Side-chain choices for a minibinder against an XRE family regulator

A binder at this site must cover nonpolar side chains that lie among many charged ones, and taking water away from a charge is costly unless a partner replaces it. The target is a DNA-binding XRE family transcriptional regulator, and the binder is a 76-residue protein that meets it with two helices.

Target: MTFGEKLKELRGSRTQEEVAKGIEISRARYSHFENDRNEPDLQLIQKIADYHKVTTDYLLGRVEDSRLTKEDDEKATEMAKRLEKLIAELEDSEQDKALEHLEMFVQYQKAKNNSK

Starting binder: SLTEEDKDDLRRIIRRFAQLASELVRERAARLIRRARRNGDGDDVIEQILRRRRTALKMVADVAQIPMMMVDNANQ

The two are predicted to dock like this:
């Protein structure tokens, strides 16, 4: 998802004019950001984040967390590859059944946790 | 017992895992769609690939949600 695509999603049903007014720029300048024609400076990125109540990391696609160690990233990567491979190896009927069982387990855990 | 910093560290790992697994699911579906189009396969084949992608993405989310709930309830 590009920066402009994130802006379009965050804008939702509001007009470009409404958002542009809220972050104190012209609609034309705002439209260039939504269409990936330009990149805002850091000050404007902060205004956009504040307006939509999101983090600048989300806007920049910089969800890499500097606190995640190399070892932990490697473990997450290994487990992700393992899970995707297991899912891909399932036949269609097996995949549907496995999802049904996972959803039942998740709902059971939610009900158990809420009764505490 | 886990500190709040420990819990945040685990949440980061779980989110990274779910993000990477979802990316791999999408990448495989994209490869399969490209191959299906090269083979001249019809829309029914592509639709099935997308159904499997949708199911697989839900499975990734569910698998990640379980340890996330365990972290949220740790020390309770």

All structures and binding outcomes here are computed, not measured. Each candidate is made from the best design so far, called the parent, and compared with it.

The first candidate carries Q48R in helix 2, where Gln48 hydrogen-bonds to target Asp92. The predicted outcome is better engagement, and this becomes the parent. Arg48 forms a salt bridge with Asp92, so charge pairing probably explains the gain.

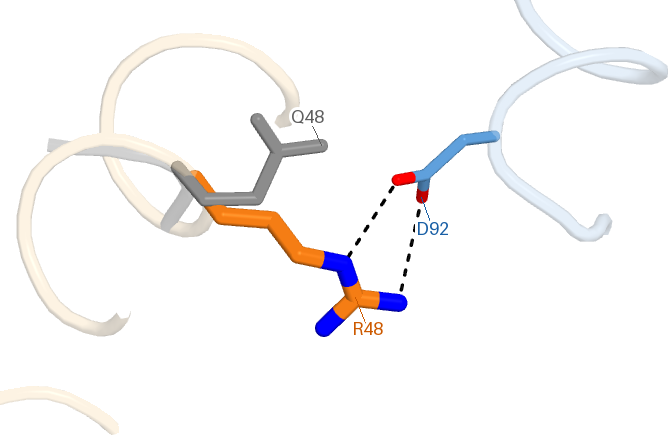
Q48R beside target Asp92, with the old side chain gray, the new one orange and target residues blue. These views use one predicted model apiece and draw its polar contacts as dashes; the discussion ignores those that don't recur across predictions.

V60L enlarges a helix 2 valine that only grazes target Leu83 and Ile87. This candidate is predicted to bind far worse than the parent and is dropped. It has no reliable modelled pose, so crowding by leucine is only a guess.

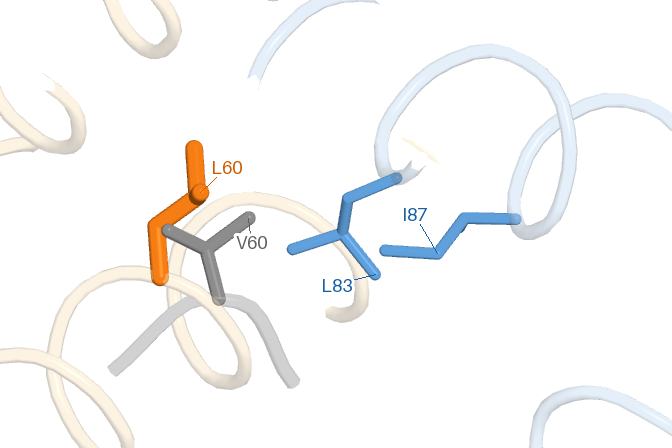
V60L laid onto the parent's pose, near target Leu83 and Ile87.

M69V replaces a helix 2 methionine lying against target Val106 and Gln109. It greatly loosens the predicted grip, so Met69 stays. Again the pose is uncertain, though a short, branched valine may both lose reach and suit the helix poorly.

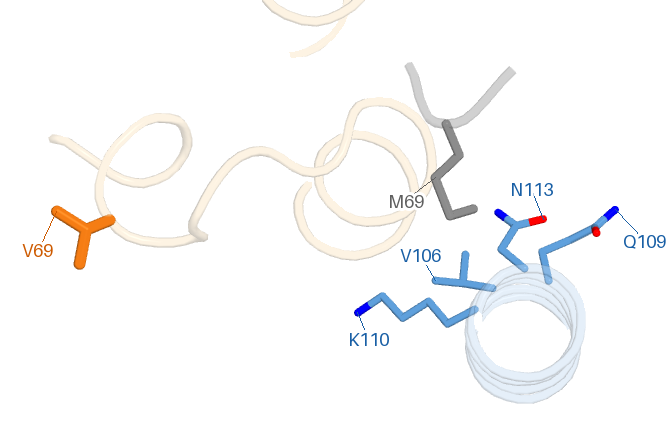
M69V laid onto the parent's pose, near target Val106, Gln109, Lys110 and Asn113.

L24F and V25I come together in helix 1. Leu24 rests on target Ala80, Lys81 and Glu84, while Val25 brushes that glutamate. The computed result is a large loss, and neither is kept. Phe24 retains the same partners and Ile25 also grazes target Ile87, but the distant bridge from Arg48 to target Asp92 disappears. Extra bulk may shift the binder, though neither substitution can be blamed alone.

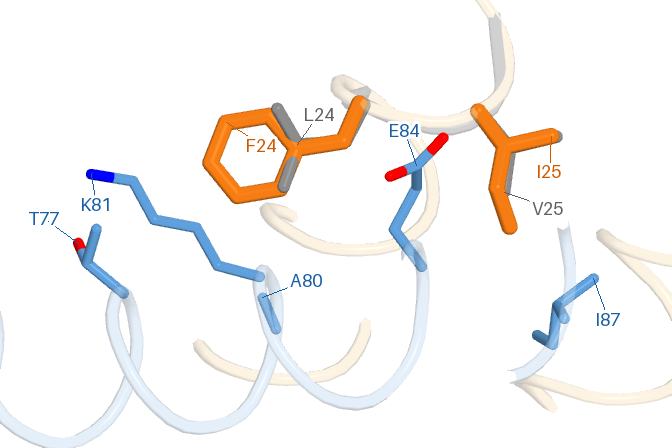
L24F and V25I near target Thr77, Ala80, Lys81, Glu84 and Ile87, with the parent laid onto the new pose.

D62T changes a helix 2 aspartate that touches target Leu102 and Val106 and lies close to target Glu103. This candidate outperforms the parent in predicted binding and replaces it. Thr62 fits against all three residues, suggesting that a neutral side chain relieves repulsion between acids and better suits the nonpolar neighbours.

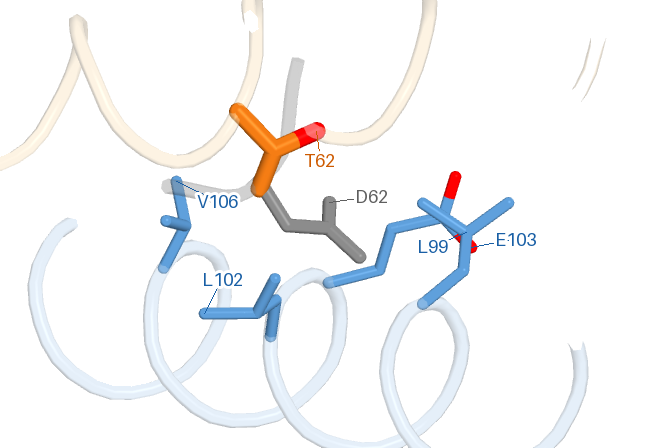
D62T among target Leu99, Leu102, Glu103 and Val106.

A21W puts tryptophan where a helix 1 alanine meets target Ala80. The modelled grip becomes far weaker, so Ala21 stays. Trp21 additionally reaches target Leu83, Glu84 and Ile87, but binder Val63 loses its contact with Leu83. The ring may wedge the helices apart: touching more residues need not mean fitting better.

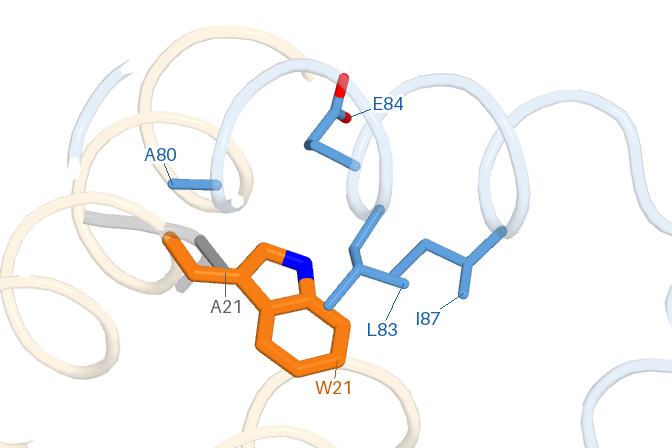
A21W against target Ala80, Leu83, Glu84 and Ile87.

D9R in helix 1 and P67M in helix 2 replace residues with no consistent target contact. The predicted outcome is an improvement, and both pass into the parent. Arg9 forms a salt bridge with target Asp72, despite nearby target Lys75, and Met67 lies against target Met79. Charge pairing, new packing and removing proline from a helix could each help, but this pair cannot separate them.

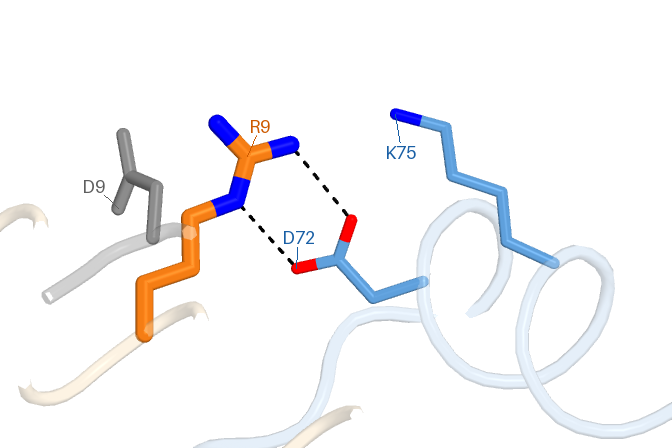
D9R near target Asp72 and Lys75.

R16I and R48F replace two arginines. Arg16, in helix 1, pairs with target Asp73 and leans on target Leu68 and Ala76, while Arg48 pairs with target Asp92. The candidate underperforms the parent in modelled binding and is set aside. Ile16 keeps only the leucine contact, and Phe48 touches the aspartate without balancing its charge. The lost salt bridges are a likely cause, in unknown proportions.

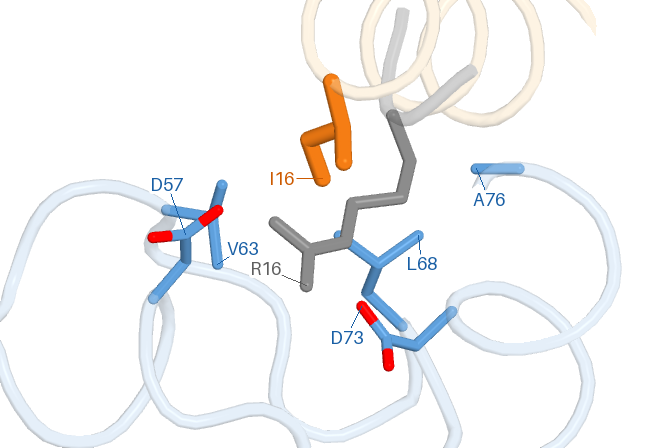
R16I near target Asp57, Val63, Leu68, Asp73 and Ala76.

V63I lengthens a helix 2 valine seated on target Leu83 and Leu102. It leaves the predicted grip about the same, and the parent stands. Ile63 touches the same leucines, so the extra carbon appears to fit without adding much.

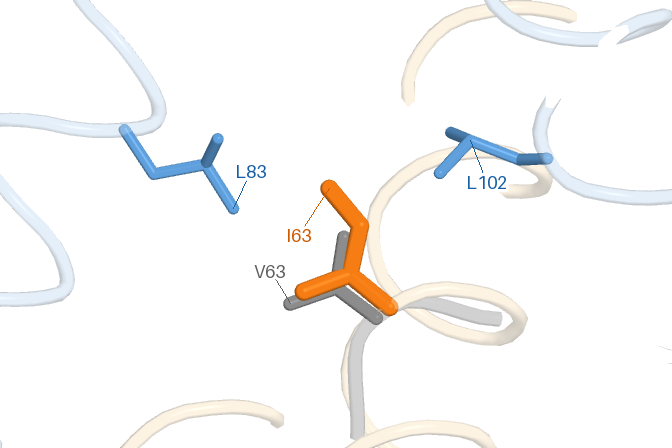
V63I against target Leu83 and Leu102.

I13Y replaces a helix 1 isoleucine touching target Asp72 and Ala76. The computed outcome is essentially no change, and Ile13 stays. Tyr13 meets target Lys75 and Ala76, while binder Phe17 loses contact with that alanine, which looks like an even trade.

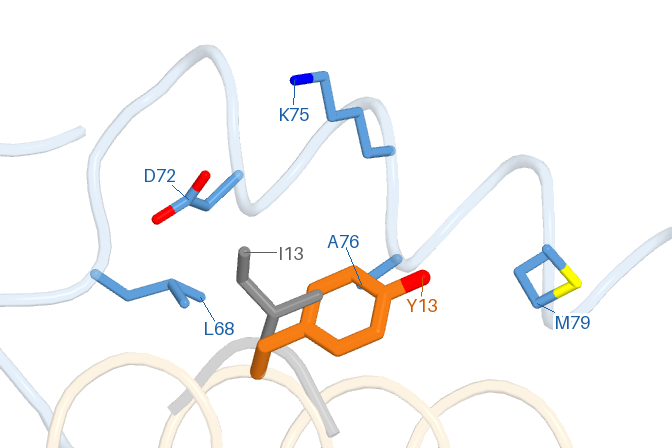
I13Y near target Leu68, Asp72, Lys75, Ala76 and Met79.

V60A trims the valine grazing target Leu83 and Ile87, while I66L reshapes a helix 2 residue resting on target Phe105 and Val106. The pair roughly matches the parent in predicted binding and is not kept. Both positions retain their partners. Unless the effects cancel, position 60 seems to accept shrinking more readily than growth.

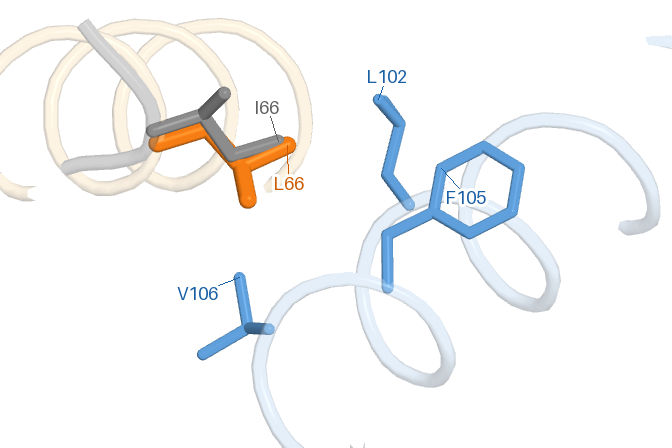
I66L beside target Leu102, Phe105 and Val106.

V25R puts a charge where valine just reaches target Glu84. It loosens the modelled grip and is dropped. Arg25 does form a salt bridge with Glu84, but binder Arg52 loses its hydrogen bond to the backbone of target Ala88. The new pairing may disturb more than it contributes.

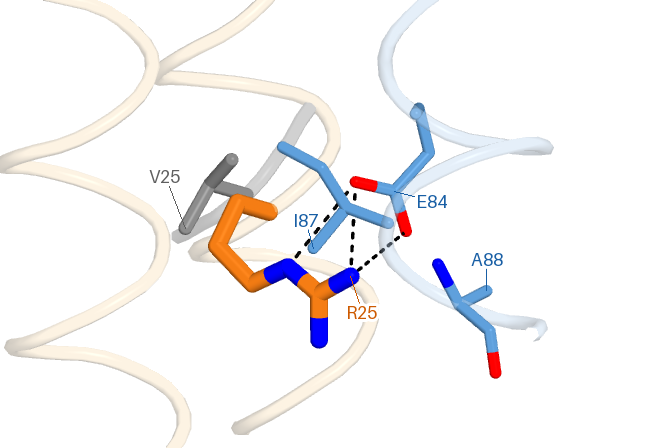
V25R near target Glu84, Ile87 and Ala88.

R28L removes a helix 1 arginine that pairs with target Glu84 and rests on target Ala88. Predicted engagement hardly changes, so the parent stays. Leu28 only skims those residues, suggesting that the bridge adds little, as is common where water competes for the charges.

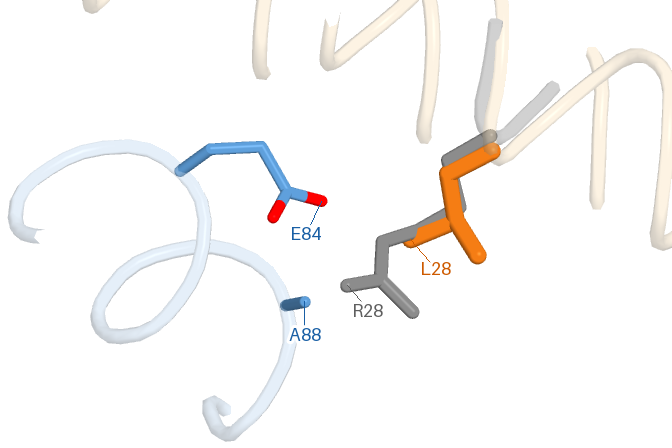
R28L beside target Glu84 and Ala88.

R51K alters a helix 2 arginine paired with target Asp92. This candidate is expected to bind about as well as the parent, which is retained. Lys51 pairs with target Asp96 instead, so one acid apparently stands in for the other.

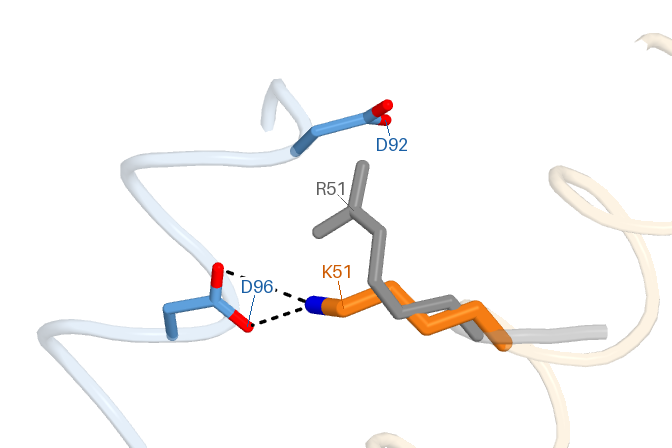
R51K near target Asp92 and Asp96.

I13F changes the isoleucine on target Asp72 and Ala76, and N73L changes a helix 2 asparagine grazing target Asn113. Together they leave the computed grip about level and are not adopted. Phe13 adds target Lys75 and Met79 to its partners, while Leu73 skims target Gln109 and Asn113. As with tyrosine, binder Phe17 loses target Ala76, perhaps offsetting any gain.

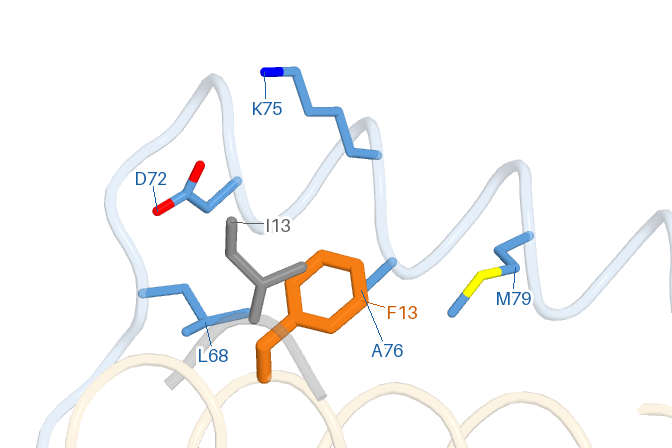
I13F near target Leu68, Asp72, Lys75, Ala76 and Met79.

A64M extends a helix 2 alanine that has no lasting target contact. The predicted outcome is little change, and Ala64 stays. Met64 finds no steady partner either, so it probably lies outside the interface.

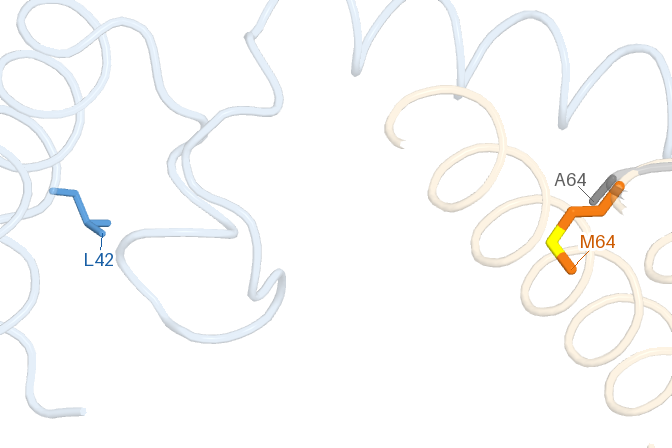
A64M with target Leu42.

R15H comes with M68G. In helix 1, Arg15 touches target Phe3 and Leu60 and bridges to target Glu39 and Asp65; in helix 2, Met68 brushes target Leu42. The candidate roughly equals the parent in modelled binding and is not carried forward. Neither new residue holds a target contact, and the contacts do not explain why losing so much costs so little.

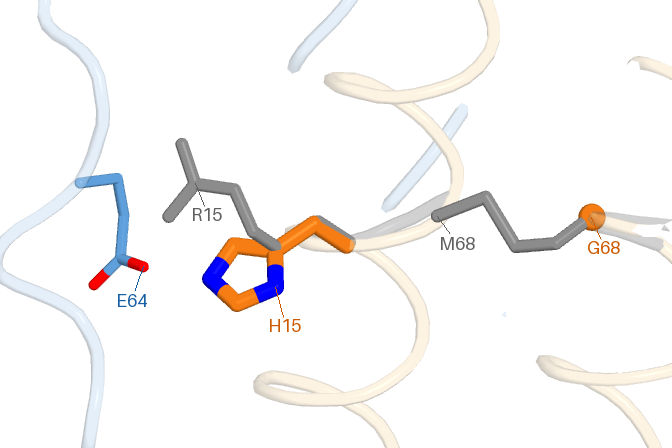
R15H and M68G with target Glu64, the parent laid onto the new pose.

M67I replaces the methionine lying against target Met79. The predicted grip is about the same, and Met67 stays. Ile67 makes no steady contact, while binder Gln19 gains a hydrogen bond to the backbone of target Arg62. The methionine contact thus seems dispensable, hinting that the earlier paired gain owes more to Arg9 or to losing proline.

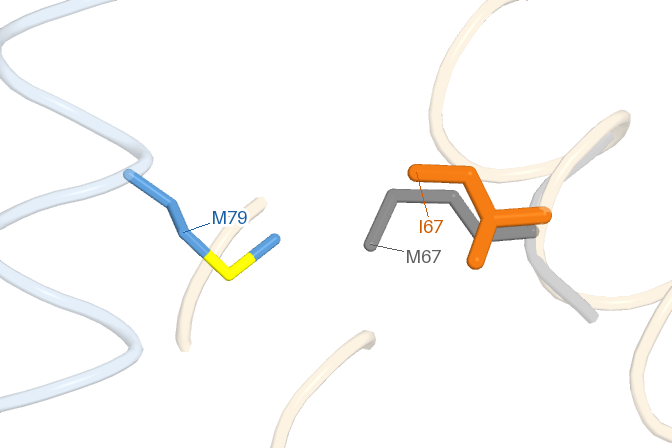
M67I beside target Met79.

The best design overall carries D9R, Q48R, D62T and P67M. It is predicted to bind far better than the start, with a confidently modelled interface.

Final binder: SLTEEDKDRLRRIIRRFAQLASELVRERAARLIRRARRNGDGDDVIERILRRRRTALKMVATVAQIMMMMVDNANQ

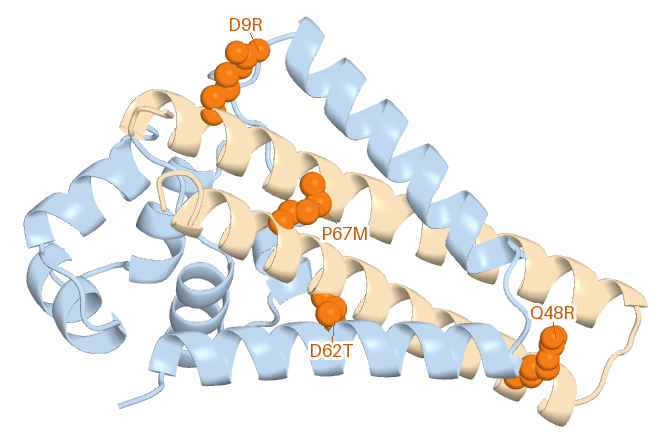
The final complex, with the target pale blue, the binder pale orange and side chains that differ from the start as orange spheres.

The predictions favor a closely fitted nonpolar core. Binder Phe17, Leu20, Ala21 and Leu24 cover the target helix from Ala76 to Glu84, while binder Met59, Val63 and Ile66 cover target Leu83, Ile87, Leu99, Leu102, Phe105 and Val106. Of these, positions 17, 20 and 59 are supported by modelled contacts alone. Positions 21 and 60 are best kept small and position 69 as methionine, and enlarging 24 and 25 together is disfavored. Positions 13, 63 and 64 tolerate the larger side chains tried.

Around that core, the predictions favor arginine at binder position 48 facing target Asp92, and neutral threonine over aspartate at 62 beside target Glu103. Paired substitutions give weaker support for arginines at 9 and 16, facing target Asp72 and Asp73, and for avoiding proline at 67. Not every target acid rewards a partner: at Glu84, the bridge from binder position 28 appears optional, and arginine at 25 is best avoided.